Nanobody variants against a DUF424 domain-containing protein

Target, a DUF424 domain-containing protein from Candidatus Micrarchaeota: MLLMKIFKKKNEKIVAVCDAELIGKVLREGELVLNLEKYADFYNGEQADEESVERELLTATSINLVGDKATGIAKRMKLVRDSDIKRIQKVPHVQVYRI

Starting nanobody, its residues numbered sequentially along the chain: QVQLQESGGGLVMTGGSLRLSCAVSGRTSSINDMAWFRQAPGKEREFVSGMRWLPGLEYSADSVKDRFTISRDKTKNTVYLQMNSLKPEDTAVYYCAAGLSRTSEPPRGADDYDYWGQGTQVTVSS

Predicted structure:
Amino acid sequence: MLLMKIFKKKNEKIVAVCDAELIGKVLREGELVLNLEKYADFYNGEQADEESVERELLTATSINLVGDKATGIAKRMKLVRDSDIKRIQKVPHVQVYRI
Amino acid sequence: QVQLQESGGGLVMTGGSLRLSCAVSGRTSSINDMAWFRQAPGKEREFVSGMRWLPGLEYSADSVKDRFTISRDKTKNTVYLQMNSLKPEDTAVYYCAAGLSRTSEPPRGADDYDYWGQGTQVTVSS
Repeated sequence: MLLMKIFKKKNEKIVAVCDAELIGKVLREGELVLNLEKYADFYNGEQADEESVERELLTATSINLVGDKATGIAKRMKLVRDSDIKRIQKVPHVQVYRI
Repeated sequence: QVQLQESGGGLVMTGGSLRLSCAVSGRTSSINDMAWFRQAPGKEREFVSGMRWLPGLEYSADSVKDRFTISRDKTKNTVYLQMNSLKPEDTAVYYCAAGLSRTSEPPRGADDYDYWGQGTQVTVSS
């Protein structure tokens, strides 16, 4: 299940997509912290299917993705490469600002 | 261009707390990462704590990870460093930095950051 939240400003569209089961988790690995509890409001949007996520990502100026499902969509669309993805406890995270 | 302005430094007793602020202005839509660095007299500038501009991922140097927390207010272009359990060895000028480069590895080197503030002094006394 995916959650999608969209932030629009004049010339910017930020699309945040998170695998729903990750909301509220704090993932730690070495010096890295992926804090989906503290920043839950950034990701805790509306339930979305893959097609609606794809549609919104096509027009996004920036994307912030967390989880295998969320990042997998962007990877299949060739919006991100494996080299853009950082994993924390096997959970993938990618940010692409100004795509 | 990106402009960074630090504030919140000062004198504090050992064991005390302090919160630094970094006001971010200009072309903020180009920022990938924000970080705090510090420089003590006679030492090189060292990484303290950083975060992705779109919030979620945070990273801190081992020496401070249990005491310092970086954060950002999503409604303001302001980045914070909450410093708890301060020690005399935390005494330094603290710098806010912004990096524009897209990278999967969180940037921790001073050369990885493109814009810098003028710094704010933190002094921890016994």

Every structure and every effect on binding described here is computed by a structure prediction model, and none has been confirmed by experiment.

1. The first variant carries two mutations in the starting design, which is the best design so far: Tyr59→Phe in CDR2 and Arg108→Asn in CDR3. Tyr59 packs against the target's Leu32, and Arg108 forms a salt bridge with the target's Glu31. In comparison to the best design so far, the double variant shows essentially no predicted change in affinity, and it is not carried forward. Phe59 still packs on Leu32, while Asn108 makes no lasting contact. The Leu32 contact probably depends on the ring rather than the hydroxyl; why losing the salt bridge costs so little is not clear from the contacts.

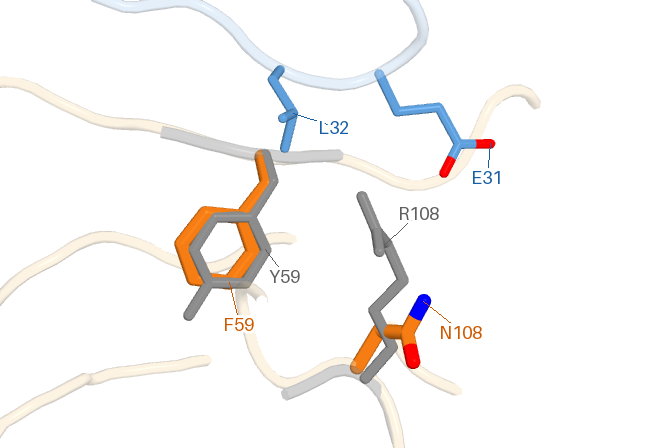
Close-up of Tyr59→Phe and Arg108→Asn, with the old side chains gray, the new ones orange and target residues Glu31 and Leu32 blue. Throughout, dashed lines are the polar contacts of just the one model drawn; the text goes by what most predictions agree on, which may be fewer bonds.

2. The next variant carries Gly56→Leu in CDR2. Gly56 has no side chain, and its backbone hydrogen-bonds to the backbone of the target's Asn35. Should Gly56→Leu be adopted, the target is predicted to be held far more weakly, so glycine stays. The model no longer settles on a reliable placement of the binder. A likely reason is size: leucine adds bulk where the backbone itself meets the target.

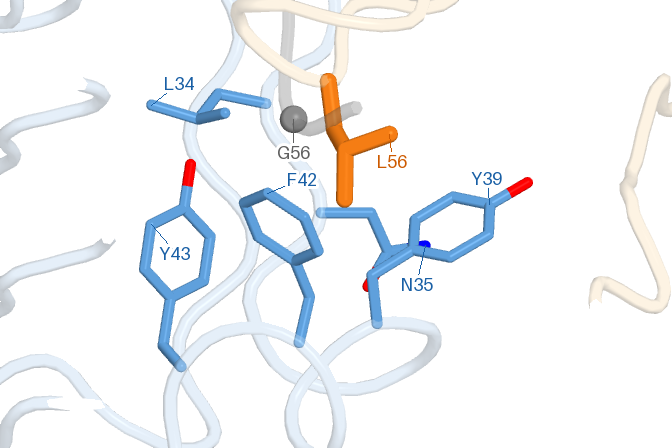
Close-up of Gly56→Leu, with target residues Leu34, Asn35, Tyr39, Phe42 and Tyr43.

3. Glu58→Asp, also in CDR2, shortens an acidic side chain. Glu58 forms a salt bridge with the target's Lys38, hydrogen-bonds to and packs on Tyr39, and pairs backbone to backbone with Val33. With Glu58→Asp, predicted binding improves over the best design so far, and the mutation is carried forward. Asp58 keeps all of these contacts. Nearby, the backbone of Pro55 gains a hydrogen bond to Asn64, while Asn32, Trp53 and Leu54 each lose a contact. The contacts alone do not explain the gain; the shorter acid may simply fit better.

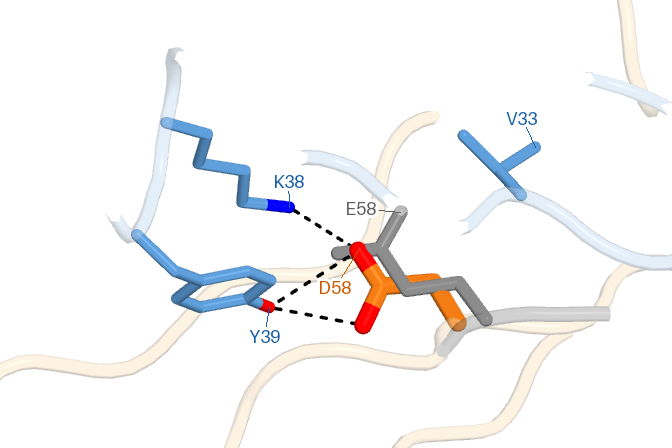
Close-up of Glu58→Asp, with target residues Val33, Lys38 and Tyr39.

4. Arg52→Leu replaces a charged CDR2 side chain with a greasy one. Arg52 packs on the target's Gln95. The Arg52→Leu variant is expected to bind the target less tightly than the best design so far, and Arg52 is kept. Leu52 also packs on Gln95, and Asn32 and Leu54 pick up contacts, but the salt bridge between Arg108 and the target's Glu31 disappears. Leucine may suit polar Gln95 less well than arginine does, though the contacts do not settle the matter.

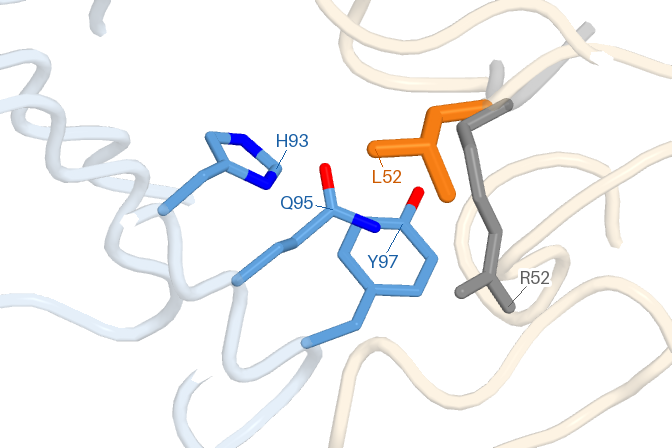
Close-up of Arg52→Leu, with target residues His93, Gln95 and Tyr97.

5. Asp58→Trp puts a large aromatic side chain at the CDR2 position that holds Lys38 by a salt bridge, Tyr39 by a hydrogen bond and packing, and Val33 through the backbone. Once Asp58→Trp is adopted, the binder is predicted to bind the target more loosely, so Asp58 remains. Trp58 keeps the backbone pairing and packs on Val33, but loses both Lys38 and Tyr39. Tryptophan carries no charge to offer the lysine, which probably accounts for at least part of the loss.

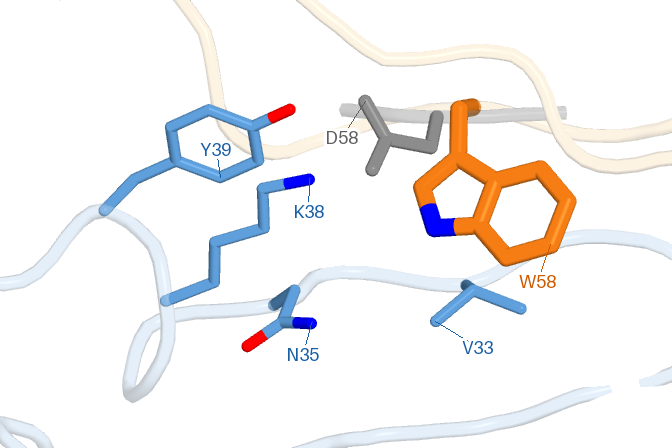
Close-up of Asp58→Trp, with target residues Val33, Asn35, Lys38 and Tyr39.

6. This variant turns two acids into their uncharged relatives or near relatives: Asp58→Gln in CDR2 and Glu105→Gln in CDR3. Asp58 makes the contacts with Lys38, Tyr39 and Val33 already described, and Glu105 forms a salt bridge with the target's Lys86. Binding-wise, the Asp58→Gln, Glu105→Gln variant is predicted to be impaired, and neither mutation is kept. Gln58 retains the backbone pairing and packs on Val33 but loses Lys38 and Tyr39; Gln105 keeps only a hydrogen bond to Lys86. Losing negative charge opposite two lysines is a plausible cause, but the two effects cannot be separated.

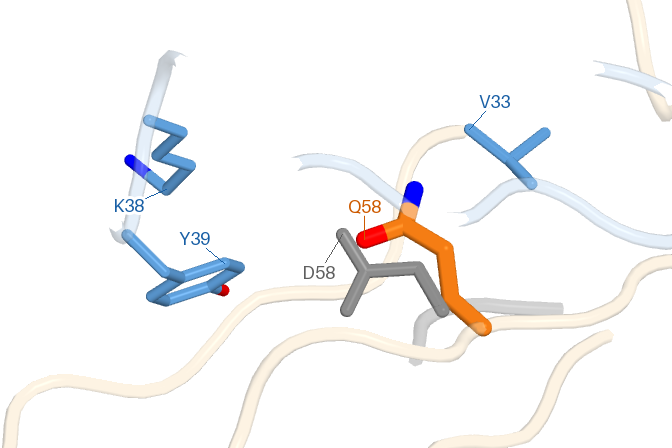
Close-up of Asp58→Gln, with target residues Val33, Lys38 and Tyr39.

7. Gly56→Arg in CDR2 is combined with Arg102→Ser in CDR3. Gly56 contributes its backbone pairing with Asn35. The side chain of Arg102 hydrogen-bonds to the backbone of the target's Tyr97 and Arg98 and packs on Tyr97, although it lies close to the like charge of Arg98. In comparison to the best design so far, the double variant shows a large predicted loss of affinity for the target, and it is dropped. No trustworthy placement emerges for either new residue. Bulk at position 56 may again be the problem, but the share due to Ser102 is unknown.

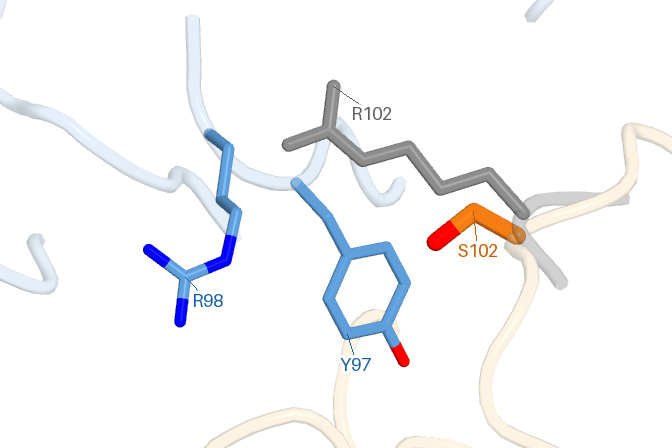
Close-up of Arg102→Ser, laid onto the earlier design's pose, with target residues Tyr97 and Arg98.

8. Two CDR3 mutations come together here: Glu105→Ser and Arg108→Ile. Glu105 forms a salt bridge with the target's Lys86, and Arg108 both packs on Glu31 and forms a salt bridge with it. Should Glu105→Ser and Arg108→Ile be adopted, the target is predicted to be held much more weakly, and both original residues stay. Ser105 makes no lasting contact, and Ile108 only grazes Glu31. New contacts from Leu54 and Ser104 do not make up the difference. The loss of two charge pairs at once is a likely contributor.

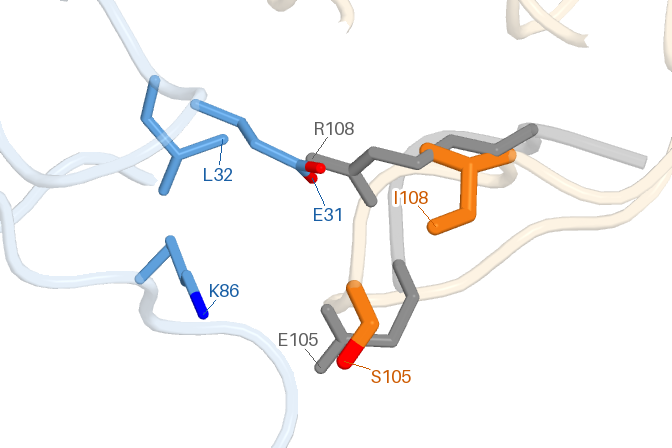
Close-up of Arg108→Ile and Glu105→Ser, with target residues Glu31, Leu32 and Lys86.

9. Asp58→Glu, which restores the longer acid in CDR2, is paired with Arg108→Ile in CDR3. Asp58 contacts Lys38, Tyr39 and Val33; Arg108 packs on and forms a salt bridge with Glu31. With Asp58→Glu and Arg108→Ile, predicted binding deteriorates versus the best design so far, which stands unchanged. Glu58 keeps every contact of Asp58, while Ile108 has no steady partner, and the backbone of Pro55 loses its hydrogen bond to Asn64. Isoleucine cannot replace the charge pair with Glu31, but the longer acid may also contribute.

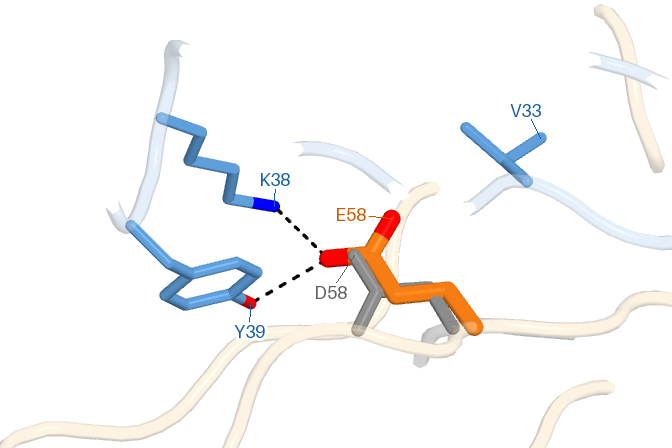
Close-up of Asp58→Glu, with target residues Val33, Lys38 and Tyr39.

10. Leu54→Met in CDR2 is joined by Arg108→Phe in CDR3. Leu54 packs on the target's Ile14 and Tyr97, and its backbone hydrogen-bonds to Gln95. Arg108 again packs on and forms a salt bridge with Glu31. The Leu54→Met, Arg108→Phe variant is expected to bind the target more tightly than the best design so far, and both mutations are carried forward. Met54 keeps the earlier contacts and also packs on Asn64 and Gln95, while Phe108 packs on Glu31 without a salt bridge. Methionine's longer side chain may explain its wider reach, but the gain cannot be assigned to either mutation.

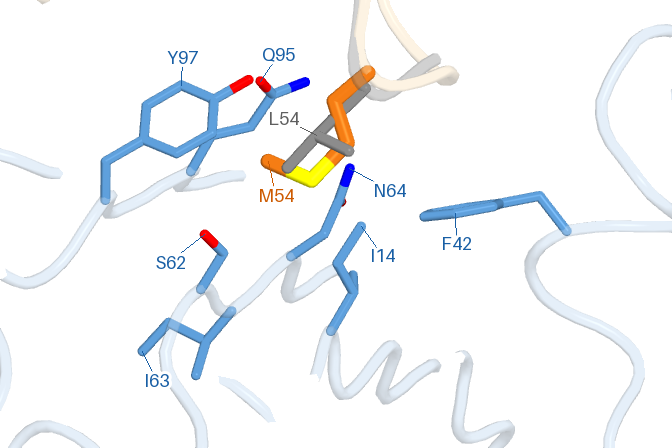
Close-up of Leu54→Met, with target residues Ile14, Phe42, Ser62, Ile63, Asn64, Gln95 and Tyr97.

11. Met51→Tyr changes a CDR2 residue at the edge of the contact area, where Met51 comes only lightly against the target's Tyr39. Once Met51→Tyr is adopted, the binder is predicted to bind the target far more loosely, so Met51 is retained. The model gives no dependable position for Tyr51. The small contact lost cannot account for so large an effect; the bulkier ring may not fit here.

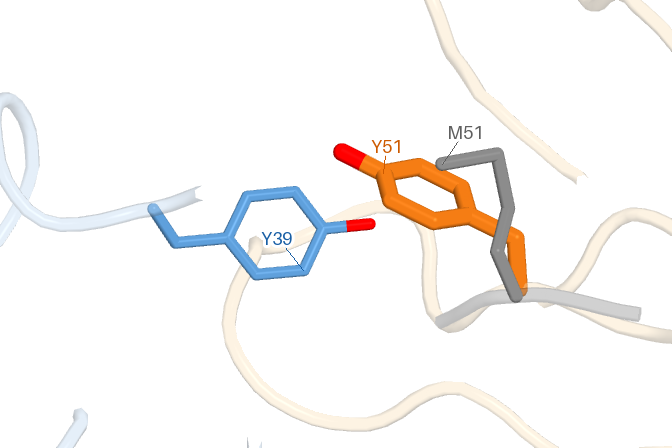
Close-up of Met51→Tyr, with target residue Tyr39.

12. Asn32→Arg places a longer, positively charged side chain in CDR1. Asn32 packs on the target's Tyr97. Binding-wise, the Asn32→Arg variant is predicted to be improved, and Arg32 joins the best design so far. Arg32 packs on the same tyrosine, so the list of contacts does not explain the gain. One possibility is that the longer side chain covers more of the aromatic ring.

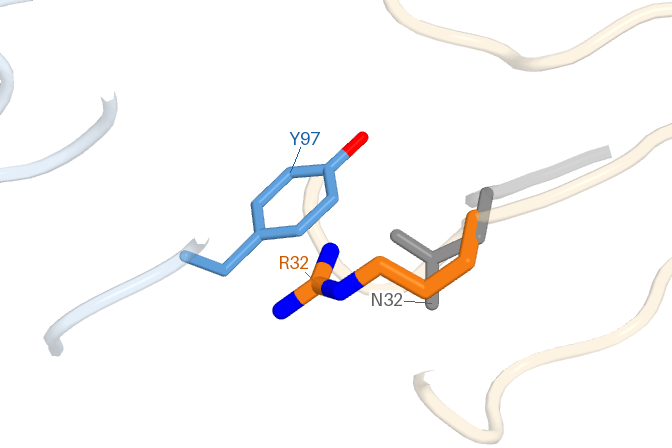
Close-up of Asn32→Arg, with target residue Tyr97.

13. Met54→Phe returns to the middle of CDR2. Met54 packs on the target's Ser62, Gln95 and Tyr97, and its backbone hydrogen-bonds to Gln95. In comparison to the best design so far, the binder carrying Met54→Phe shows a large predicted loss of affinity, and Met54 is kept. Phe54 packs on Ile14 and Tyr97 and keeps the backbone bond, but no longer packs on Ser62 or Gln95. The rigid ring is probably a poorer fit than the flexible methionine.

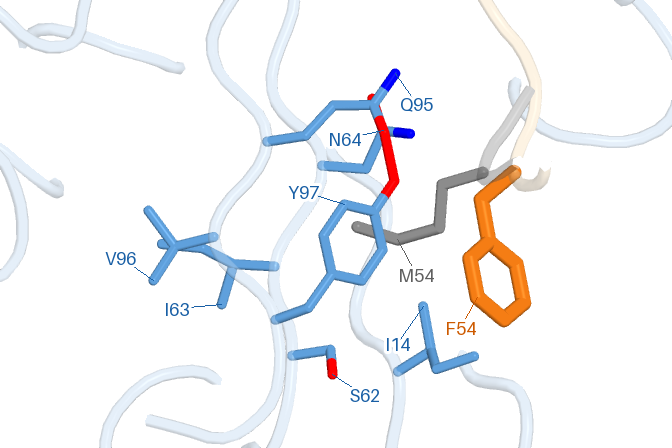
Close-up of Met54→Phe, with target residues Ile14, Ser62, Ile63, Asn64, Gln95, Val96 and Tyr97.

14. Leu57→Tyr enlarges a greasy CDR2 side chain that packs on the target's Leu34 and Ile88. Should Leu57→Tyr be adopted, the target is predicted to be held more weakly, and Leu57 stays. Tyr57 reaches Leu32, Lys86, Ile88 and His93, yet leaves Leu34, and the neighboring Gly56 loses its backbone pairing with Asn35. The larger side chain may disturb that pairing, at a cost its extra contacts do not repay.

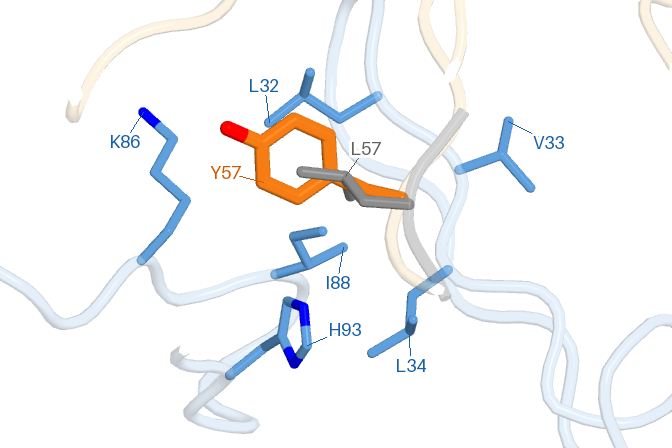
Close-up of Leu57→Tyr, with target residues Leu32, Val33, Leu34, Lys86, Ile88 and His93.

15. Gly56→Phe places an aromatic ring at the CDR2 glycine, whose backbone pairs with that of the target's Asn35. With Gly56→Phe, predicted binding deteriorates greatly versus the best design so far, and glycine is retained. The model cannot place the altered binder with any assurance. As with leucine, added bulk is the likeliest reason.

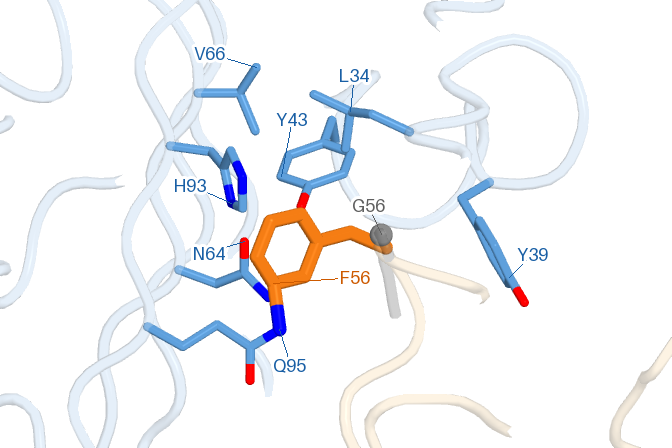
Close-up of Gly56→Phe, with target residues Leu34, Tyr39, Tyr43, Asn64, Val66, His93 and Gln95.

16. Arg102→Tyr and Ser104→Leu alter CDR3 together. The side chain of Arg102 hydrogen-bonds to the backbone of the target's Tyr97 and packs on that residue, while Ser104 has only a slight contact with Ser83. The Arg102→Tyr, Ser104→Leu variant is expected to bind the target about as well as the best design so far, and it is not carried forward. Tyr102 packs on Gln95 and Tyr97, and Leu104 on Asp84, Ile85 and Lys86. Elsewhere, Lys65 loses a hydrogen bond to the backbone of Gly30. The added packing may offset the lost polar contacts.

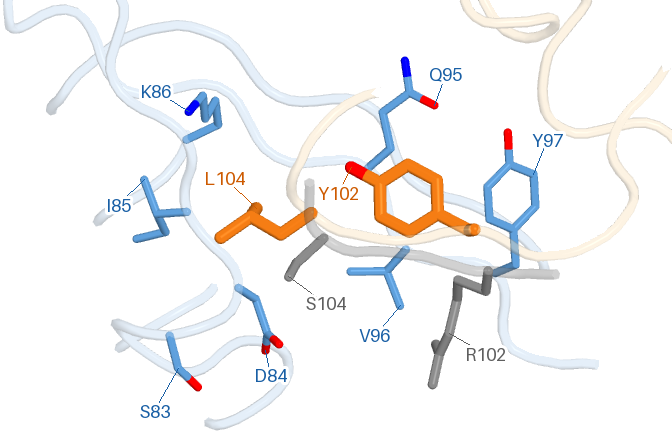
Close-up of Arg102→Tyr and Ser104→Leu, with target residues Ser83, Asp84, Ile85, Lys86, Gln95, Val96 and Tyr97.

The best design overall is the one reached with Asn32→Arg. It differs from the starting nanobody by Asn32→Arg, Leu54→Met, Glu58→Asp and Arg108→Phe, and is predicted to bind far better than the start.

Final nanobody: QVQLQESGGGLVMTGGSLRLSCAVSGRTSSIRDMAWFRQAPGKEREFVSGMRWMPGLDYSADSVKDRFTISRDKTKNTVYLQMNSLKPEDTAVYYCAAGLSRTSEPPFGADDYDYWGQGTQVTVSS

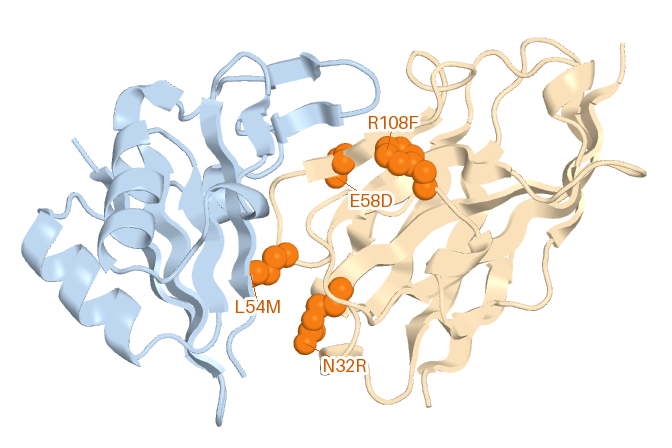
The whole final complex, with the target pale blue, the binder pale orange and the side chains that differ from the start shown as orange spheres.

What this target wants from a binder

The predictions favor a binder whose CDR2 lies closely along the target, with its backbone paired to Val33 and Asn35. Position 56 should stay glycine: leucine and phenylalanine each cost a great deal alone, and arginine fared as badly in a pair. Position 58 needs a negative charge for Lys38, with aspartate preferred to glutamate; tryptophan loses that partner, as does glutamine, which was tried only in a pair. Position 57 suits leucine, which fits against Leu34 and Ile88, better than tyrosine. Position 54 favors a flexible greasy side chain such as methionine over a rigid phenylalanine, though methionine's edge over leucine was seen only alongside Arg108→Phe. Arginine is favored over leucine at position 52, and methionine over tyrosine at position 51.

Around this core, arginine at position 32 is favored against Tyr97. In CDR3, keeping glutamate at position 105 opposite Lys86 looks prudent, although its replacements were tested only in pairs. Position 108 seems not to require its salt bridge with Glu31: phenylalanine appears in the best design, while isoleucine appears only in weaker pairs. Positions 102 and 104 seem to tolerate tyrosine and leucine together. Above all, the predictions advise against adding bulk where CDR2 runs closest to the target, and against giving up the negative charge that meets Lys38.